The starting design is a 64-residue minibinder that lies against the endoribonuclease YbeY from Hippea, using its second and third helices and an extended C-terminal tail.

Target sequence: MNLTVIVKKPKEFIDQTTIESFVEFLFKKSGENSEKELNIVLVDDDEITKLNEQFKNRKGPTNVLSFYGYDGDILGDIAISSDTIEREALEKKENAKEYLLFIIAHGFLHLVGYTHETMDKFDEMMKKQKELVDEFLKEGVVNG

Starting binder: VRRVRLANLSEEVLAVLRQYPSAVPEFLKIAVSRKSLEEGWSDDELIEYALGYVEHARRHAVGS

The two are predicted to dock like this:
């Protein structure tokens, strides 16, 4: 697997080994070539806000930005705000570790070609993300 | 999972990478190091690759 994970903004709920195991699971479930380069960077709100403005021309933070459509040996790049994940998980009353996996799945699905320009596609993508997280966590308990 | 090895990139290459925001330099270092270590690309090839990588990112970014 050609994965790089850089945690620039650590939080207690961020476990790099869990992220790596989940991404390996995502490659397996998608059938995507796991030798394609994938980079994930966990940053603070200030850094993601600069990226959001520079690359999306939007103000304020976001939970995830995905950079897709590179050549055949690069799957893409995913930038995630650890601060936004923590805040949204609290607001939604969700486990922050599981919510992080849900957001990683969102970024990964974009890199493999999922889109959400319509409500039907958005609902399908959200459902797929939840199924992937739920299956991963169930298999980790059984196999672990 | 393989730990990424970072190449000893020349100052000429590093100066180009520093023109971008913090998170983008991390992605650029990884991508450029791969070409340097695995394919033996020259500084000029690495710079051209880096500039194309960022230009592509500007056109192919998506949020939540």
């Amino acid at each position: 697997m050609n994965l790089t994970v850089i945690v620039k903004k650590p939080k207690e709920f961020i476990d790099q080994t869990t992220i790596e195991s989940f991404v390996e699971f995502l490659f397996k479930k998608s059938g995507e070539n796991s030798e394609k380069e994938l980079n994930i960077v966990l940053v603070d709100d200030d850094e993601i806000t600069k990226l959001n403005e520079q690359f999306k021309n939007r103000k304020g933070p976001t939970n995830v930005l995905s950079f897709y459509g590179y050549d055949g040996d690069i799957l893409g790049d995913i930038a995630i705000s650890s601060d936004t994940i923590e805040r949204e998980a609290l607001e939604k009353k969700e486990n922050a570790k599981e919510y992080l996996l849900f957001i990683i799945a969102h970024g990964f699905l974009h890199l493999v070609g999922y889109t959400h320009e319509t409500m039907d596609k958005f609902d399908e993508m959200m459902k797929k993300q939840k199924e992937l997280v739920d299956e991963f966590l169930k298999e980790g308990v059984v196999n672990g | 999972v393989r730990r990424v090895r970072l190449a000893n990139l020349s100052e000429e290459v590093l100066a180009v990478l520093r023109q971008y925001p913090s998170a983008v330099p991390e992605f650029l270092k990884i991508a450029v190091s791969r070409k340097s270590l695995e394919e033996g690309w020259s500084d000029d090839e690495l710079i051209e690759y880096a500039l194309g990588y960022v230009e592509h990112a500007r056109r192919h970014a998506v949020g939540s």

On the binder's second helix, F27 and I30 rest on the target's strands, while V24 joins A57 and R58 of the third helix around target F55. The tail, H60 to S64, pairs its backbone with target Y68 and S66 and then reaches target H110 and H116. All structures and effects here come from computing and comparing models of the complex, not from measurement.

Step 1 combines I30M, Y53V and S64T, and the predicted outcome is a loss of affinity. Originally, I30 touches target T4 and N39, Y53 hydrogen-bonds to target D77, and S64 bonds to target N63 and H116. Valine cannot replace the tyrosine's hydrogen bond, but the variant has no reliable placement and the blame cannot be divided.

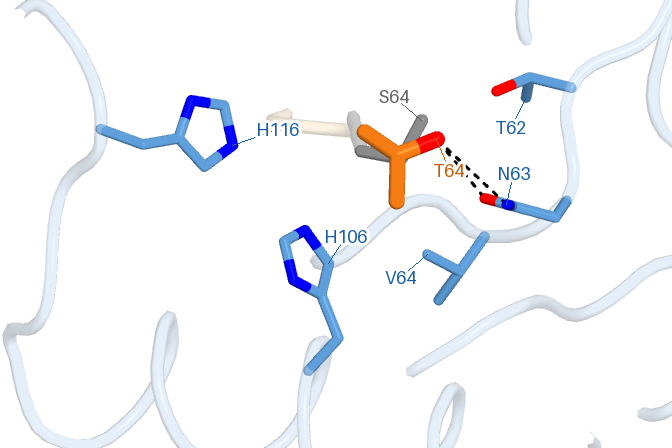
S64T near target T62, N63, V64, H106 and H116, with the old side chain gray, the new one orange and target residues blue. In every panel, a dashed line is a polar contact in that particular model; the text goes by what most predictions agree on, which may be fewer bonds.

With H60N introduced in step 2, modelled affinity falls. H60 lies against target Y68 and shares a backbone hydrogen bond with it. Asparagine could make the same bond, so reduced side-chain contact may matter in this design, although the new complex is too uncertain to tell.

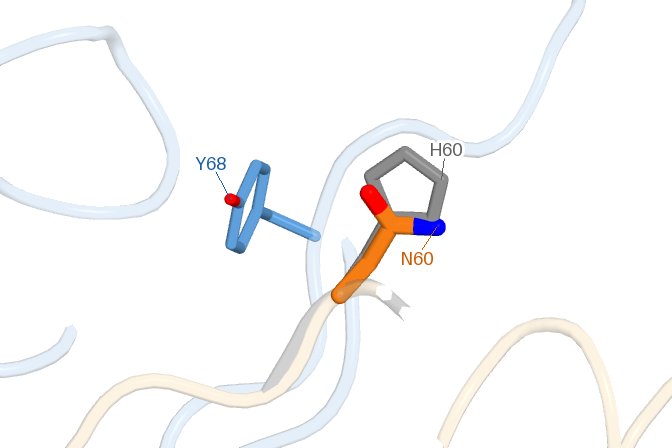
H60N beside target Y68.

Given R2I, I30H and G63I in step 3, the binder is expected to bind less strongly. R2 normally hydrogen-bonds to target N2, and the G63 backbone to target H110. No dependable arrangement emerges afterwards. A branched residue might crowd the tail where glycine fits, but the other mutations also alter contact positions.

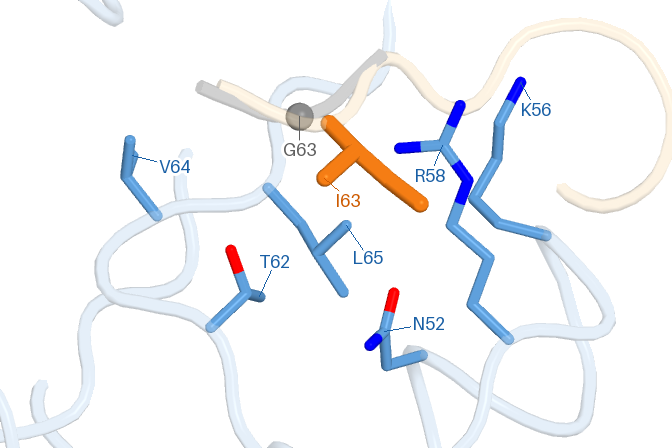
G63I among target N52, K56, R58, T62, V64 and L65.

In step 4, the computed consequence of V1M, I30R and H60R is weakened binding. The old residues touch the target at E20, at T4 and N39, and at Y68, respectively. Long, charged arginines may be poor substitutes at packing sites, though where they end up is unresolved.

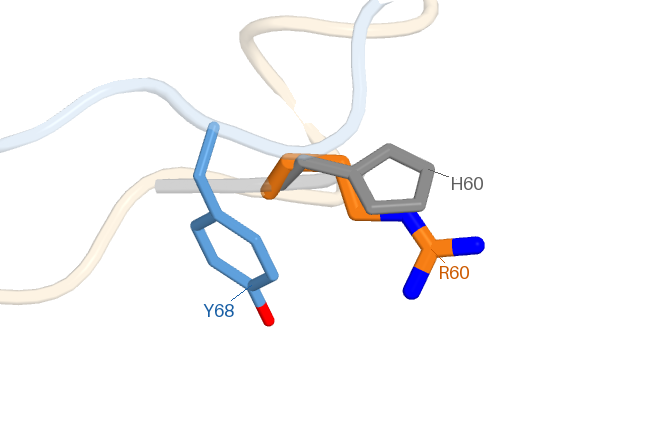
H60R next to target Y68.

Step 5 tries E12R, A57L and H60N, for a predicted loss of affinity. E12 has no stable contact with the target, whereas A57 sits against target F55 and F67. The variant cannot be placed with confidence. Since H60N alone already hurts this design, the result says little about leucine at 57.

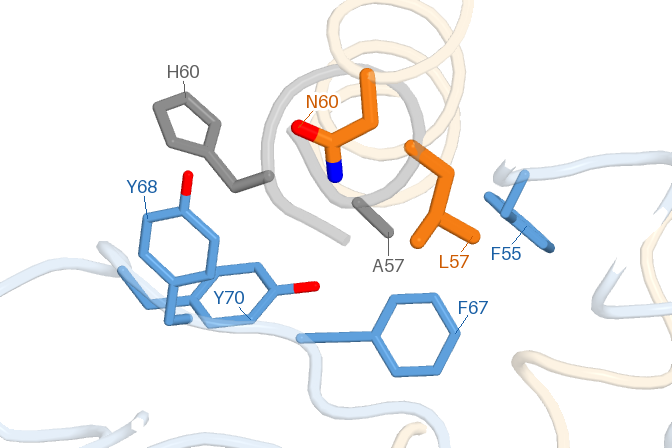
H60N and A57L laid onto the earlier design's pose, with target F55, F67, Y68 and Y70.

Once F27Y, H60N and S64Q go in at step 6, computed affinity drops. F27 normally nestles among target N39, V41, F67 and D77, where an added hydroxyl would need room and a partner. That is only a possible cause, since the tail also changes and the resulting geometry is unclear.

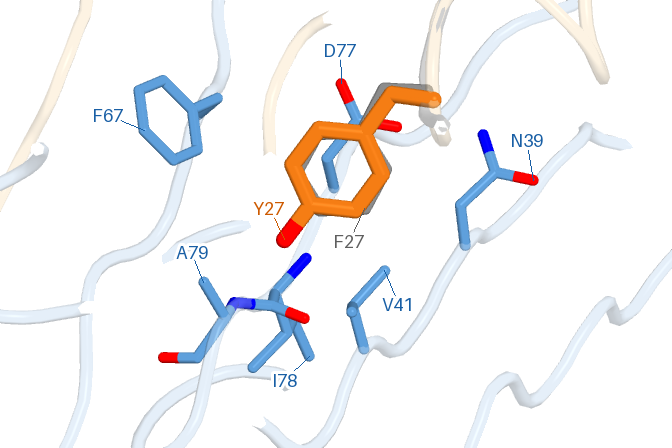
F27Y with target N39, V41, F67, D77, I78 and A79.

With F27V alone in step 7, the binder is predicted to hold the target less tightly, and it has no well-defined position. Valine is hydrophobic but probably too short to span the surface from target N39 to F67 as the phenyl ring does.

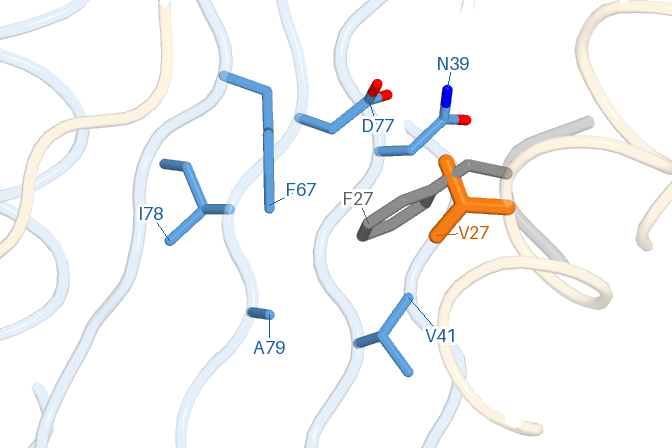
F27V facing target N39, V41, F67, D77, I78 and A79.

Step 8 brings V4I, F27Y and R58F, and the modelled result is weaker binding. Beforehand, V4 touches target T4 and R58 leans on target F55; the new contacts cannot be trusted. Tyrosine at 27 again appears in a poorer variant, though again in company.

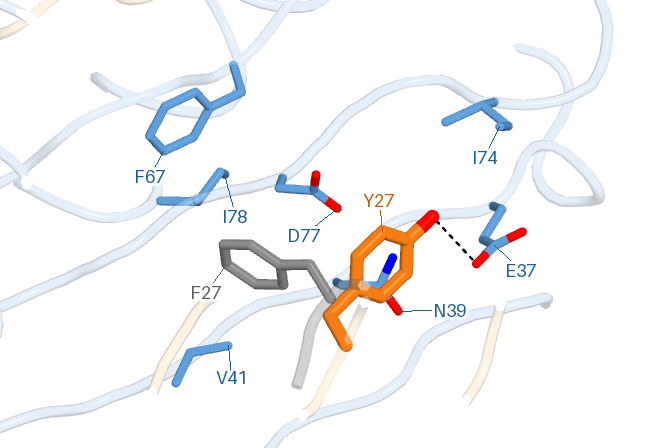
F27Y amid target E37, N39, V41, F67, I74, D77 and I78.

For V1I, E26R and A61L in step 9, the prediction is reduced affinity. E26 starts against target I6, and A61 touches target F67 while its backbone bonds to target K56. Either the charge reversal or the extra bulk could be responsible, but there is no convincing complex to inspect.

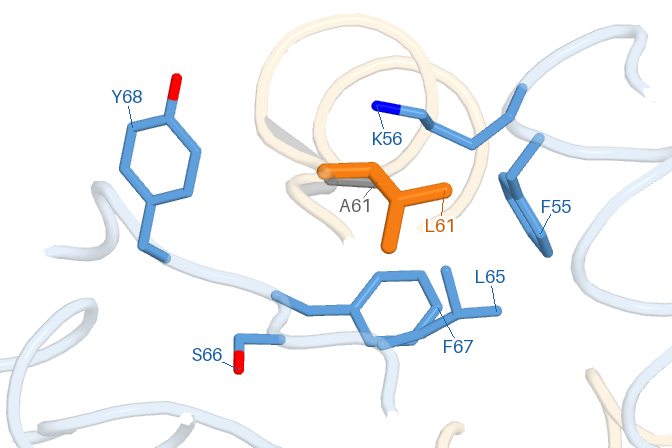
A61L near target F55, K56, L65, S66, F67 and Y68.

When step 10 introduces V24T, Y53V and V62E, predicted affinity declines and the binding mode becomes uncertain. V24 ordinarily meets target F55, and V62 lies against target S66, Y68 and H110. Making both more polar plausibly raises the cost of burying them, while Y53V removes the ring that meets target Y70.

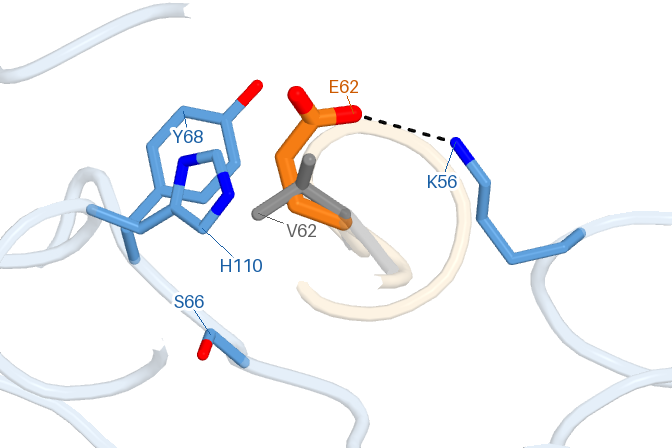
V62E with target K56, S66, Y68 and H110.

Carrying I30V, H56F and H60N in step 11, the binder is expected to bind more weakly. H56 hydrogen-bonds to the target backbone along Y68, G69 and Y70, which a phenylalanine side chain cannot do. That is a reasonable suspect, without a reliable structure to confirm it. The starting design remains the best design so far.

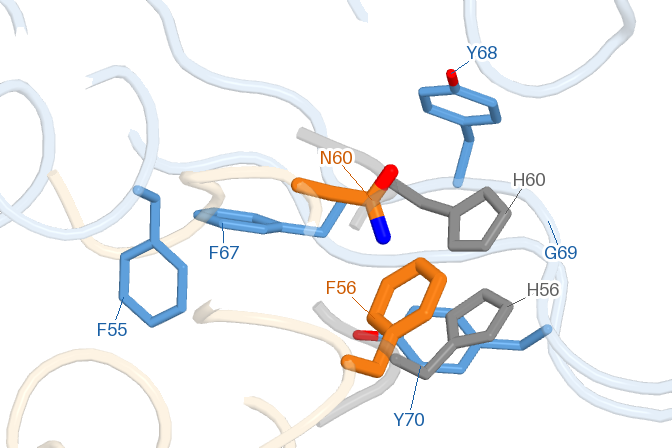
H56F and H60N laid onto the earlier design's pose, with target F55, F67, Y68, G69 and Y70.

In step 12, the predicted consequence of A57M is greatly strengthened binding. Methionine touches the same target residues as alanine, F55 and F67, so its long, flexible side chain presumably fills the space by these rings more completely.

The interface also adjusts elsewhere. Binder S22 gains hydrogen bonds to target K8 and the E47 backbone, binder A23 trades target L51 for V41, and binder F27 loses touch with target F67. A57M is carried forward in the best design so far.

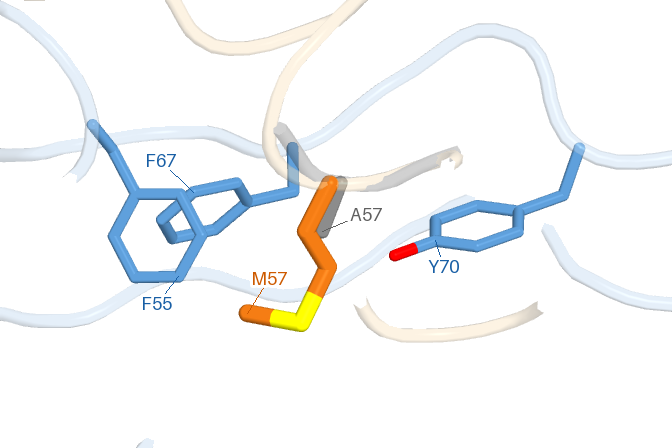
A57M beside target F55, F67 and Y70.

Step 13 adds K29L, with essentially no change in predicted affinity. Neither residue makes steady contact with the target. Binder E26 gains a salt bridge to target K8, while the binder's backbone bonds from S22 to target K8 and from A61 to target K56 disappear, perhaps offsetting it. The mutation is not kept at this step.

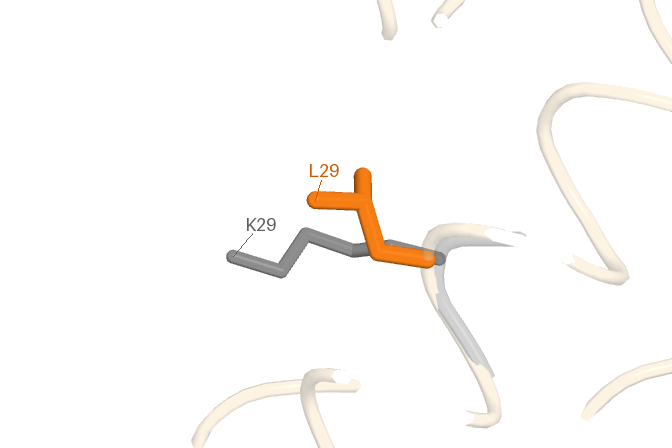
K29L, with no target residue close enough to draw.

With I30V, E48R and H60N added to the A57M design in step 14, modelled affinity falls. The shorter V30 only grazes target T4, E37 and N39, while N60 preserves the contacts with target Y68 and position 48 stays off the interface. Looser packing at 30 could contribute, but this step cannot separate the mutations.

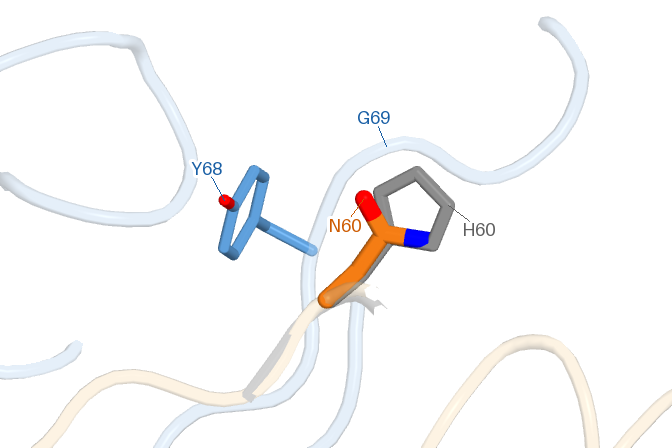
H60N alongside target Y68 and G69.

If the A57M design takes A61F, as in step 15, it is predicted to bind less strongly. The ring touches target F55, N57 and F67, but the backbone bond to target K56 is gone. Binder V62, G63 and S64 also lose interactions with target S66, H110 and N63, respectively, suggesting that bulk here displaces the tail.

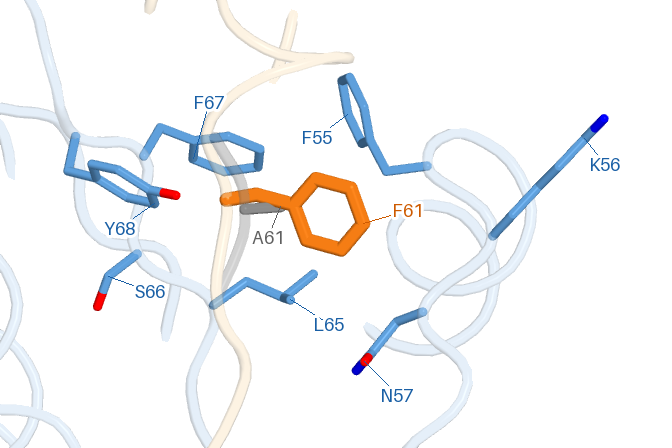
A61F among target F55, K56, N57, L65, S66, F67 and Y68.

Step 16 applies S22Y, Y53W and A61L, and the computed effect is much weaker binding, with no credible placement. All three enlarge residues that both pack and hydrogen-bond: S22 at target E47, Y53 at target D77, and A61 around target K56 and F67. Crowding is plausible, though it cannot be pinned on one site.

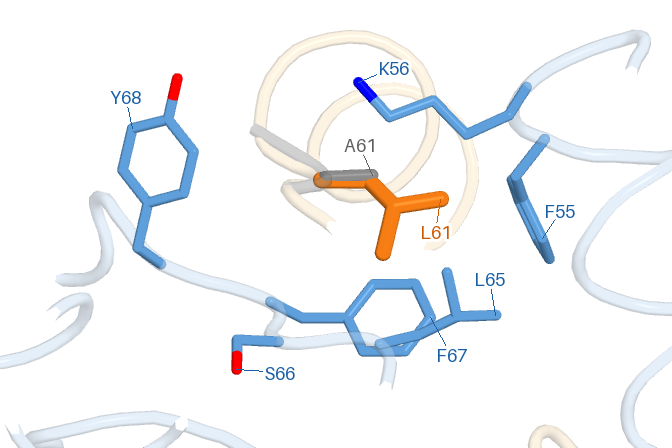
A61L shown with target F55, K56, L65, S66, F67 and Y68.

Step 17 puts K29L, I30V and H60N into the A57M design, and the predicted outcome is a gain of affinity. L29 stays off the target, V30 keeps target N39 but gives up T4, and N60 holds target Y68 as histidine did. Binder V1, P21 and E26 gain packing against target M1, L51 and K8, respectively, while binder S22 loses its hydrogen bonds and its contact with target L51.

These exchanges do not clearly explain the gain. K29L alone was neutral and H60N alone hurt the starting design, so the effects seem to depend on context. All three are carried forward in the best design so far.

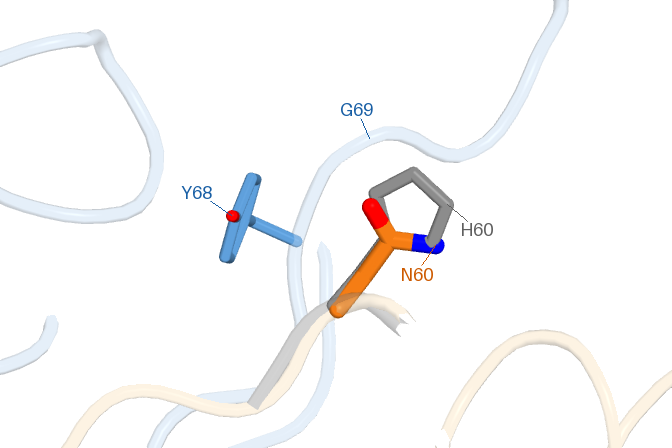
H60N by target Y68 and G69.

With E48R introduced into that design in step 18, predicted affinity falls, so glutamate stays. Neither side chain steadily touches the target. Binder S22 takes over target L51 from binder P21 and regains its bond to the target E47 backbone, which hardly explains a loss. The charge reversal may act indirectly, and it may also have contributed in step 14.

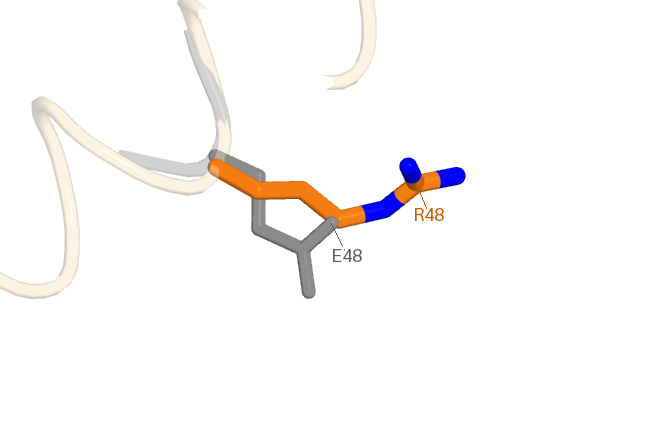
E48R, with no target residue near enough to show.

The best design overall comes from step 17 and carries K29L, I30V, A57M and H60N. Its interface is modelled with confidence, and its predicted binding is far better than that of the start.

Final binder: VRRVRLANLSEEVLAVLRQYPSAVPEFLLVAVSRKSLEEGWSDDELIEYALGYVEHMRRNAVGS

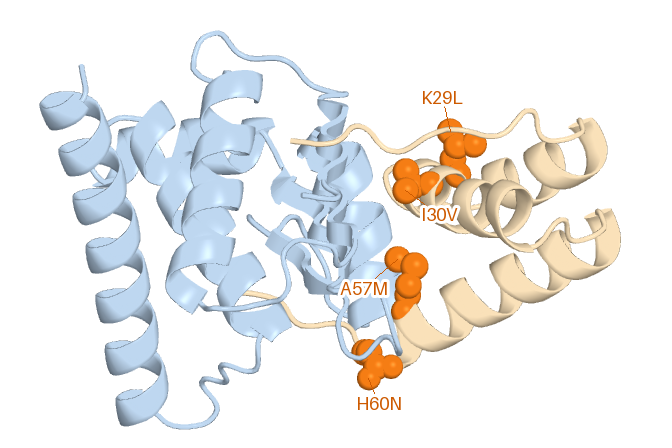
The whole final complex, with the target pale blue, the binder pale orange and side chains that differ from the start as orange spheres.

For this target, the predictions most clearly favor a flexible hydrophobic side chain, methionine, at binder position 57 against target F55 and F67, with binder V24, V54 and R58 also surrounding F55. They favor phenylalanine at binder 27, spread over the target's strands around N39 and V41. Valine at 30 and asparagine at 60 do well alongside L29 and M57, but should not be assumed to help separately.

The preferred models also keep binder Y53 bonded to target D77, binder H56 bonded to the target's Y68 and G69 backbone, and salt bridges from binder E26 and R34 to target K8 and E37. Their tail stays slim, with A61, V62 and G63 offering backbone bonds to target K56, S66 and H110. Single mutations argue against shrinking binder 27 to valine, putting a large ring at 61, or placing arginine at 48. Polar replacements at 24 and 62, bulk at 63, and removing the hydrogen-bonding groups at 53 and 56 also look unfavorable in the predictions, though that evidence comes only from combined mutations.